The target was an ASCH domain-containing protein from Marinifilaceae, or possibly a single domain of it. Its binding site consisted mostly of helices and loops, with hydrophobic side chains lying among several acidic ones.

Target sequence: MSQIHFHSDFYEAIKNGNKIQTARVDEPAPQLGKGEAIFDDKPSIEIQITKVIHKRFEELTIEEIKKDGFDSKEELWSVLLGFYPDLKQTDHLMLIEFSTIKTD

Starting binder sequence: MSDRERARAAARELMGILADLEAKGPYMTDDELERSILEFIESIRQGMKSLSPKSARKLKEDAQFYLRLVIEAVFRRKRELAAAAQ

This is the structural model for those sequences.
């Protein structure tokens, strides 16, 4: 079972299903299937990891950007640069798609 | 000067840079904003140089967190300006 760590700012977006994708750089690919979104100061959220692909940032579509929880490619780029300042638009990102498993 | 005092001074300087970025960012082009973000990251690195490993990590983490908040505010304001222009 894979654990994917997220900044706590993403907790509500993941919990609500508004963020169903994350972009990573230089990290091992997670296993598909049942996993957890983990946070420093929030409860873990059960997720299903459904897809892992590698794609250059410049090739991202607006649909993929919205899956990440952002309204524009420029906003996503600015946030990514804050975490990966050496990133180039031609560099590959690992896109991890997931769905939140609702608990009743 | 102690490690704690140096860390606080670095944090104050970085917060001043972020306040300026928040004020000017909505009016920047994409290229200008990218350059400003990269300059801020370099300012973080410079502030970290004189700190203990623990203090340097905290400075970086705090600065990146606040940078993200500023980026969100900048893009929210850019959207407001774009909507007003229509």
């Amino acid at each position: 079972m894979s654990q994917i760590h997220f900044h706590s700012d993403f907790y509500e977006a993941i919990k609500n299903g508004n963020k169903i994708q994350t972009a990573r750089v230089d990290e091992p690919a997670p296993q598909l299937g049942k996993g957890e979104a983990i946070f420093d100061d929030k409860p873990s959220i059960e997720i299903q990891i459904t897809k892992v692909i590698h794609k250059r940032f410049e090739e991202l579509t607006i649909e993929e950007i919205k899956k990440d929880g952002f309204d524009s490619k420029e906003e996503l780029w600015s946030v990514l640069l804050g975490f990966y300042p050496d990133l180039k638009q031609t560099d590959h990102l690992m896109l991890i798609e997931f769905s939140t498993i609702k608990t009743d | 000067m102690s490690d704690r005092e140096r860390a606080r001074a670095a944090a104050r300087e970085l917060m001043g840079i972020l306040a300026d970025l928040e004020a000017k960012g909505p009016y920047m082009t994409d290229d200008e904003l990218e350059r400003s973000i990269l300059e801020f990251i370099e300012s973080i690195r410079q502030g970290m140089k004189s700190l203990s490993p623990k203090s340097a990590r905290k400075l970086k983490e705090d600065a990146q967190f606040y940078l993200r908040l500023v980026i969100e505010a900048v893009f929210r304001r850019k959207r407001e300006l774009a909507a007003a222009a229509q």

The 86-residue minibinder faced the target with its second and third helices. All structures and outcomes described here were computed, and none was checked by experiment. Each variant was made from and compared with the current lead, which at first was the starting design.

## Variant 1: Arg79Asn

Binder Arg79, in helix 3, formed salt bridges with target Asp71 and Glu75. With asparagine in its place, predicted affinity was essentially unchanged, and the lead stood. Asn79 made no lasting contact, suggesting that the bridges added little in this background.

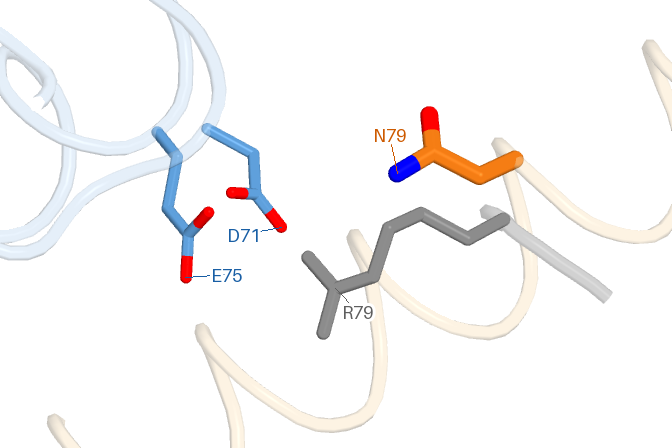
Arg79Asn, with the old side chain in gray, the new one in orange, and target Asp71 and Glu75 in blue. The close-ups each come from a single predicted structure, whose polar contacts are dashed; the description keeps to bonds found in a majority of the models.

## Variant 2: Ile37Asn

Ile37, in binder helix 2, rested against target Ser78 and Leu81. Mutation to asparagine brought a large predicted loss. The variant could not be placed reliably on the target, perhaps because a polar amide was a poor substitute for hydrophobic packing against leucine.

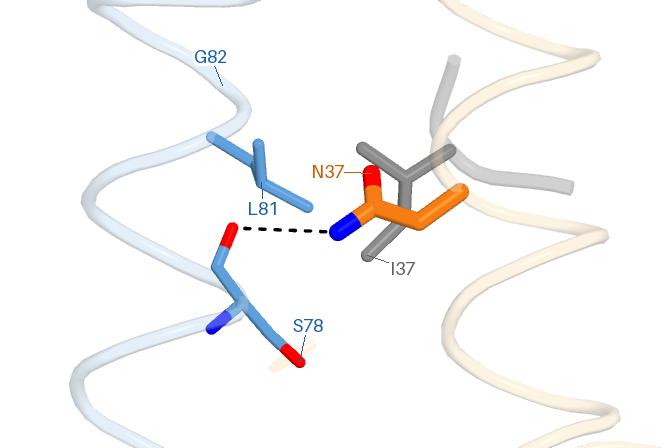
Ile37Asn beside target Ser78, Leu81 and Gly82.

## Variant 3: Arg45His

Farther along helix 2, binder Arg45 only grazed target Pro85. The histidine variant scored level with the current lead and was not kept. His45 had no persistent partner, as might be expected of a peripheral position, although binder Arg79 gained packing against target Asp71.

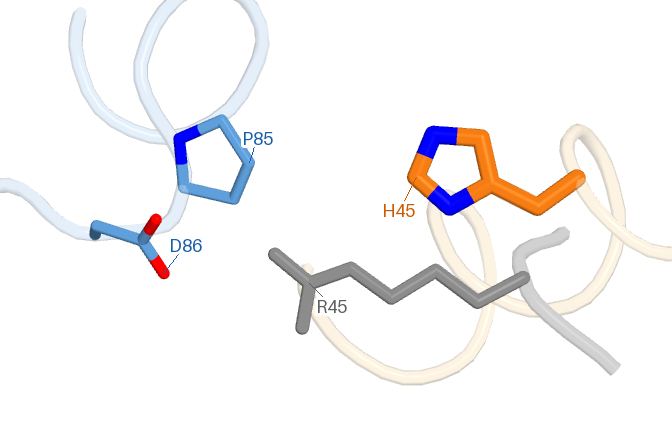
Arg45His near target Pro85 and Asp86.

## Variant 4: Gln64Phe

Binder Gln64, in helix 3, hydrogen-bonded to the backbone of target Gly82. Phenylalanine here was strongly disfavored by the calculation, and no dependable binding arrangement emerged. Its ring could not supply that hydrogen bond and may also have been too bulky so near the target backbone.

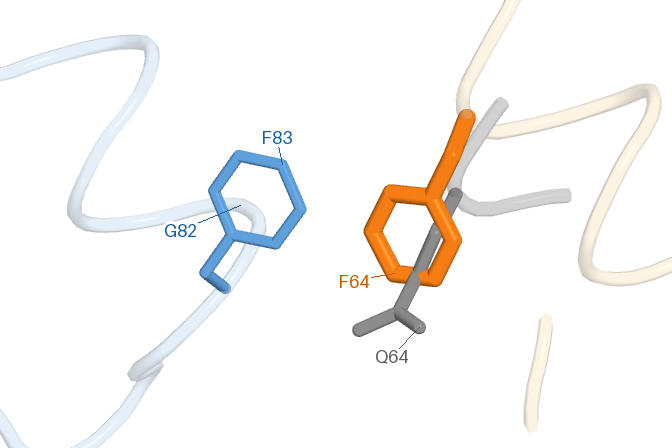
Gln64Phe with target Gly82 and Phe83.

## Variant 5: Glu72Lys

Glu72, in binder helix 3, held its negative charge close to that of target Asp9. Reversing the charge with lysine produced a large predicted gain, and this variant became the current lead.

Lys72 formed a salt bridge with target Glu75, hydrogen-bonded to the backbone of target Gly69 and lay against target Phe70. Binder Arg79 also added packing against target Asp71. The mutation probably worked in two ways, removing a repulsion and supplying an attraction in its place.

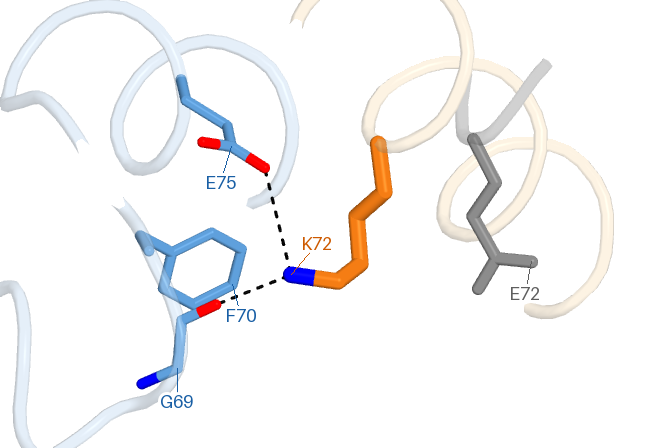
Glu72Lys among target Gly69, Phe70 and Glu75.

## Variant 6: Asp30Asn

Binder Asp30, in helix 2, sat near the similarly charged target Glu74. The variant with neutral asparagine scored below the current lead. Asn30 only brushed that glutamate, while binder Lys72 lost its contacts with target Gly69, Phe70 and Glu75. Any relief of repulsion was apparently outweighed by changes elsewhere.

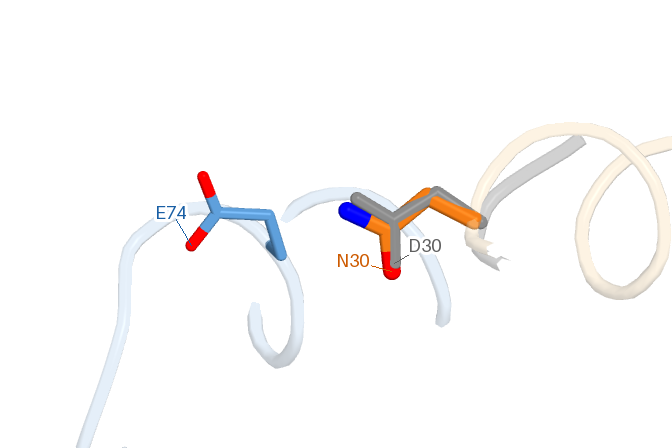
Asp30Asn next to target Glu74.

## Variant 7: Phe75Gln

The ring of binder Phe75, in helix 3, lay across target Glu74, Glu75 and Ser78. Predicted affinity decreased sharply with glutamine, and the binder's placement became uncertain. Even charged residues have nonpolar carbons to pack against, and a flexible amide probably covered these less well than a broad ring.

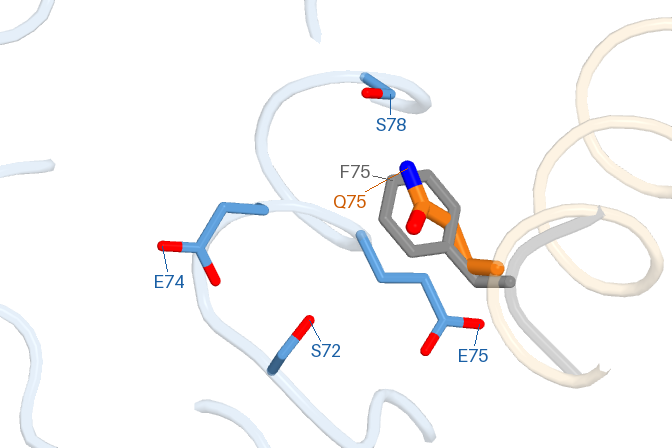
Phe75Gln, superimposed on the earlier design's pose, with target Ser72, Glu74, Glu75 and Ser78.

## Variant 8: Leu38Ile

Binder Leu38, in helix 2, touched target Leu81 and Pro85. Exchanging it for its isomer, isoleucine, was expected to hurt considerably. Ile38 kept no stable hold on the target. Both residues are hydrophobic, so the likely cause was shape, since isoleucine branches closer to the backbone.

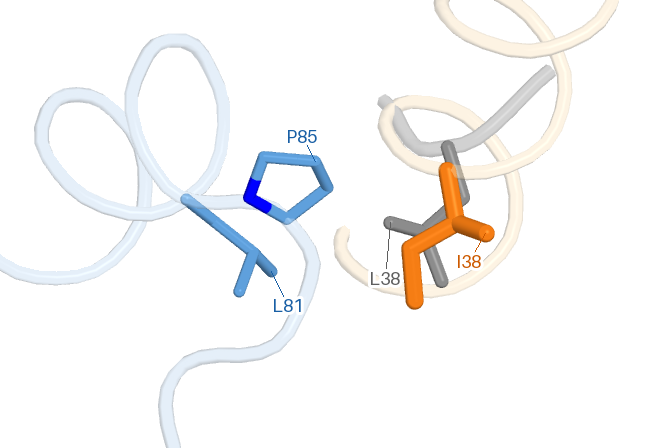
Leu38Ile with target Leu81 and Pro85.

## Variant 9: Arg79Glu

In the current lead, binder Arg79 packed against target Asp71 and formed salt bridges with it and with target Glu75. The glutamate variant scored far below the lead. Glu79 engaged neither residue and was presumably repelled by both. Among other shifts, binder Lys72 lost its hydrogen bond to target Gly69.

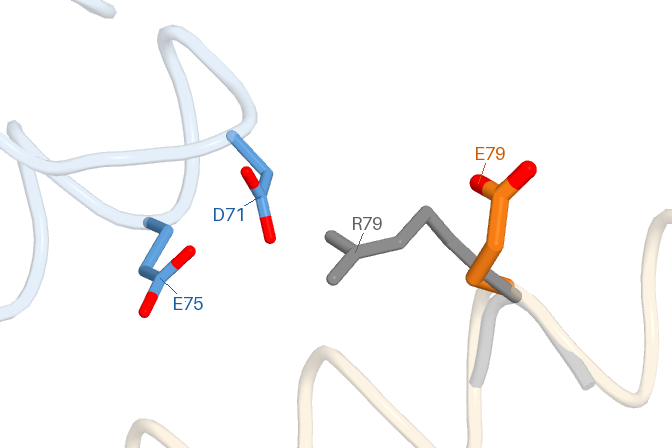
Arg79Glu near target Asp71 and Glu75.

## Variant 10: Gly16Glu

Gly16 lay in binder helix 1 and had no regular contact with the target. Introducing glutamate caused a large predicted loss. Glu16 had no target partner either, yet binder Lys72 lost its bonds to target Gly69 and Glu75, and binder Arg68 left target Phe83. Direct contacts at the mutated position offered no explanation, though the binder's own helix packing may have been disturbed.

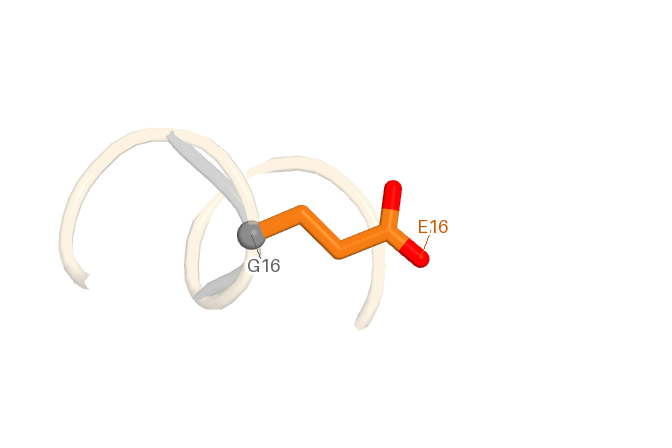
Gly16Glu, with the old binder superimposed on the new pose and no target residue near enough to draw.

## Variant 11: Arg79Asn with Lys72 present

Binder Arg79, paired with target Asp71 and Glu75, was again mutated to asparagine, now in the lead carrying Glu72Lys. Predicted affinity decreased. Asn79 lost both partners, and binder Lys72 no longer bonded to target Gly69. A mutation that had been neutral in the starting design was thus costly here, possibly because the arginine helped to hold the lysine in position.

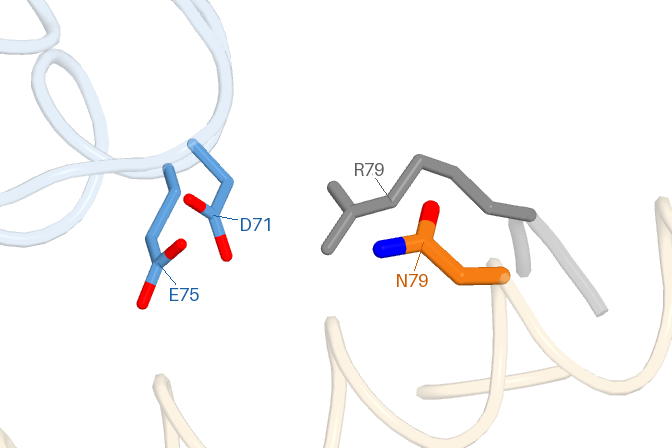
Arg79Asn shown with target Asp71 and Glu75.

## Variant 12: Phe75His

Histidine offered a smaller, more polar ring in place of binder Phe75, which covered target Glu74, Glu75 and Ser78. The calculation strongly disfavored it. His75 still packed against both glutamates and hydrogen-bonded to the serine, but binder Gln64 and Phe65 lost packing against target Phe83 and Phe10, respectively. The new hydrogen bond seemingly could not replace the larger nonpolar face.

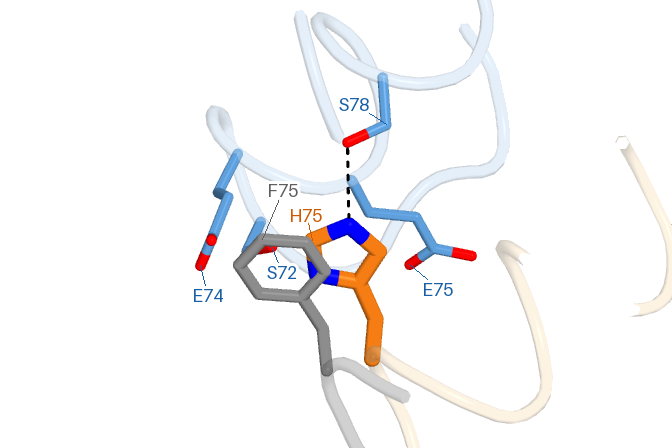
Phe75His beside target Ser72, Glu74, Glu75 and Ser78.

## Variant 13: Glu34Lys

Binder Glu34, in helix 2, leaned on target Leu81 in the current lead. With lysine there, predicted affinity decreased greatly. Lys34 kept that contact but found no salt bridge, and binder Asp62 and Phe65 both lost touch with target His7. The local contacts did not explain the size of the loss, but positive charge was evidently not favored everywhere around this acidic site.

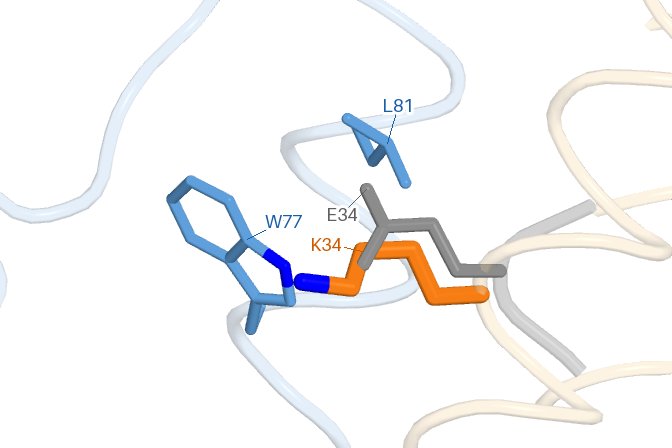
Glu34Lys with target Trp77 and Leu81.

## Variant 14: Asp62Thr

Asp62, in binder helix 3, made a hydrogen bond to target His7. Threonine gave neither a clear predicted gain nor a loss, so the lead was retained. Thr62 had no consistent target contact, while binder Arg68 settled against target His7 and Asp9. The original bond was probably dispensable, or offset by such adjustments.

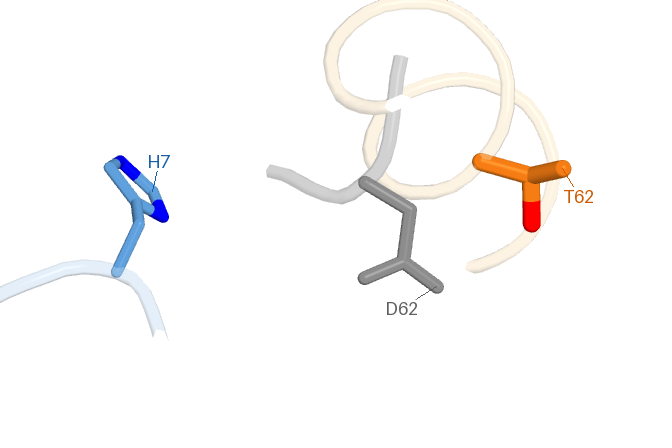
Asp62Thr near target His7.

## Variant 15: Ile71Met

Binder Ile71, in helix 3, nestled against target Ser78 and Val79. The methionine variant scored far below the current lead and yielded no trustworthy model of the complex. Hydrophobicity alone appeared insufficient, as a long, flexible chain may not fill a space suited to a compact, branched one.

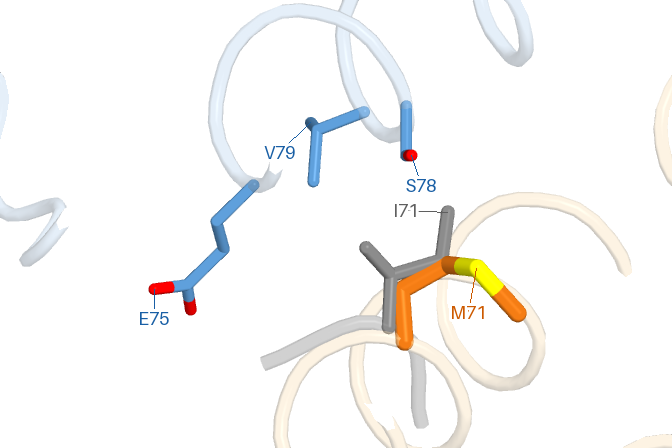
Ile71Met among target Glu75, Ser78 and Val79.

## Variant 16: Lys72Met

Binder Lys72 contacted target Gly69, Phe70 and Glu75. Methionine, similar in shape but uncharged, was expected to hurt. Met72 made only a glancing contact with target Glu75. This suggested that the lysine's amino group contributed in its own right, beyond the removal of the original glutamate.

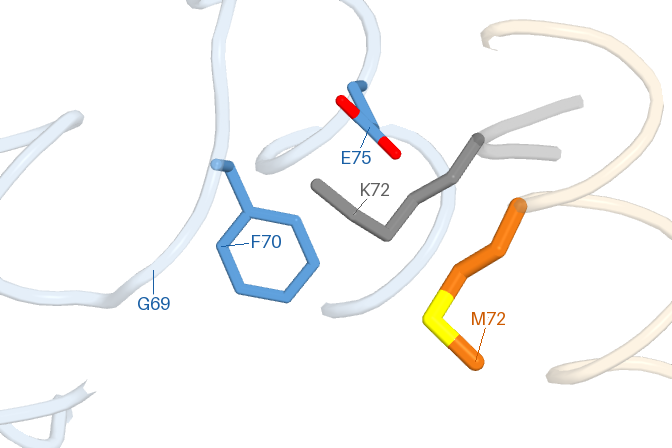
Lys72Met with target Gly69, Phe70 and Glu75.

## Variant 17: Phe75Leu

Leucine put an aliphatic side chain where binder Phe75 had met target Glu74, Glu75 and Ser78. The result was a large predicted loss, with no well-defined bound position. Taken with the glutamine and histidine variants, this pointed to a need for a side chain that was large, flat and nonpolar all at once.

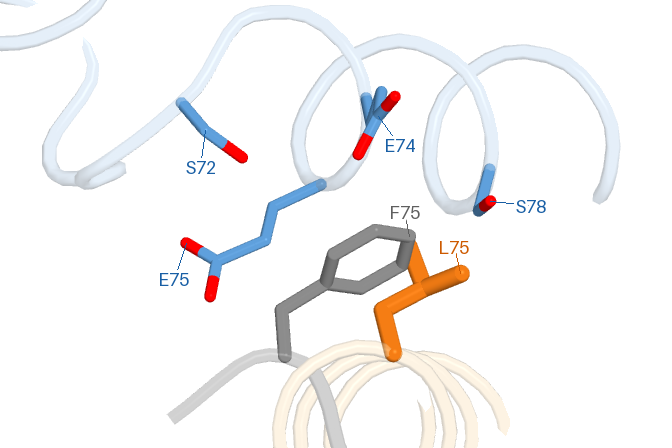
Phe75Leu near target Ser72, Glu74, Glu75 and Ser78.

## Variant 18: Glu34Asn

Binder Glu34, lying against target Leu81, was changed to the shorter, neutral asparagine. Predicted affinity increased, and Glu34Asn/Glu72Lys became the current lead.

Asn34 preserved the leucine contact and added a hydrogen bond to target Ser78. Binder Asp30 also came to pack against target Glu74, although some helix 3 contacts were lost. The short amide probably suited the distance to the serine better than either glutamate or lysine did.

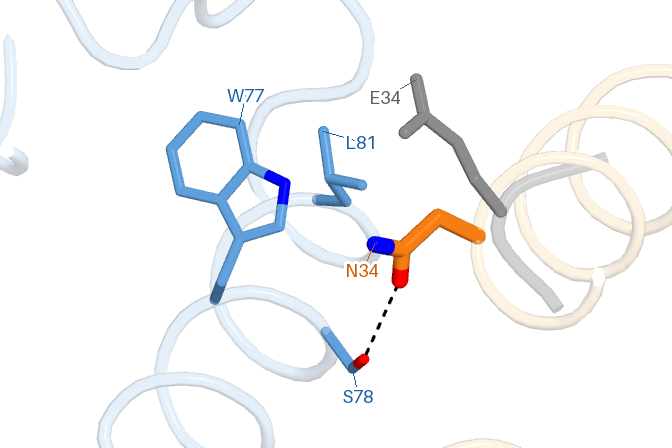
Glu34Asn beside target Trp77, Ser78 and Leu81.

## Variant 19: Arg68Met

Binder Arg68, in helix 3, packed against target His7, Asp9 and Phe83 and formed a salt bridge with the aspartate. Methionine was favored by the calculation and was carried into the lead.

Met68 gave up the salt bridge and lay against target Phe10, Val79 and Phe83, a hydrophobic cluster likely to prefer an uncharged partner. Elsewhere, binder Arg57 formed a salt bridge with target Asp40 and binder Asp62 regained its bond to target His7. These may have contributed, though binder Glu61 also brought its negative charge near target Asp40.

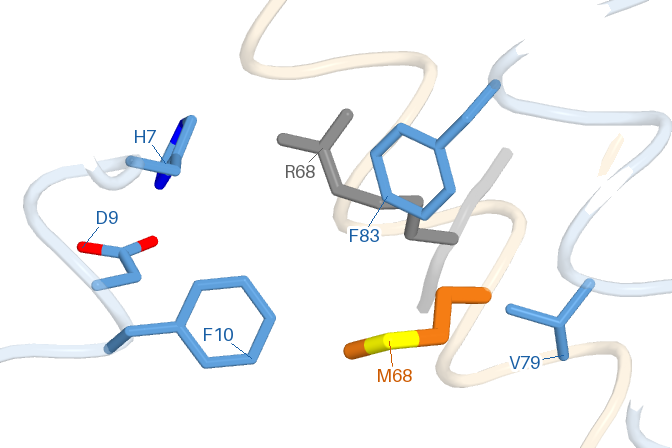
Arg68Met with target His7, Asp9, Phe10, Val79 and Phe83.

## The resulting design and the target's preferences

The best design overall was Glu34Asn/Arg68Met/Glu72Lys. It scored far above the starting design, and its interface was predicted with confidence.

Final binder sequence: MSDRERARAAARELMGILADLEAKGPYMTDDELNRSILEFIESIRQGMKSLSPKSARKLKEDAQFYLMLVIKAVFRRKRELAAAAQ

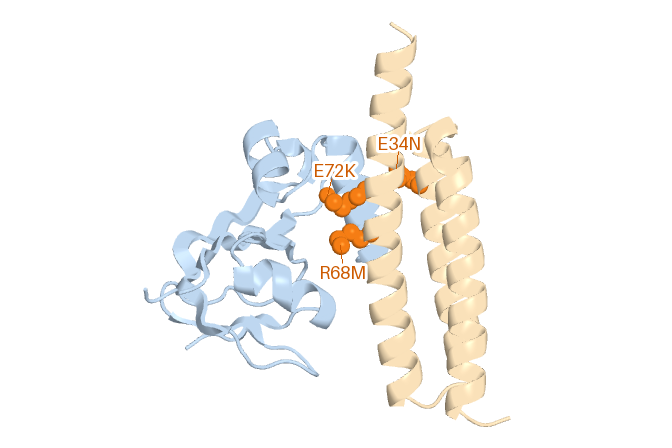
The whole final complex, with the target in pale blue, the binder in pale orange and the side chains of Glu34Asn/Arg68Met/Glu72Lys as orange spheres.

The predictions favored a closely fitted nonpolar core over the target segment from Glu74 to Pro85. The binder supplied it through Ile37, Leu38 and the unvaried Ile41 in helix 2, together with branched Ile71 and aromatic Phe75 in helix 3. Binder Met68 extended this core to target Phe10.

Around the core, they favored neutral amides at binder positions 34 and 64, hydrogen-bonded to target Ser78 and the backbone of target Gly82. Positive side chains were preferred at binder positions 72 and 79, facing the acidic patch of target Asp71 and Glu75. Binder positions 45 and 62 each tolerated the one mutation tried.

The calculations argued against negative charge at binder positions 72 and 79, lysine at 34, a bulky ring at 64 and polar replacements at 37 or 75. They also disfavored glutamate at 16 and asparagine at 30, both of which were accompanied by lost contacts elsewhere. At binder positions 38, 71 and 75, even another hydrophobic residue sharply lowered predicted affinity, so the predictions favored preserving side-chain shape as well as chemistry.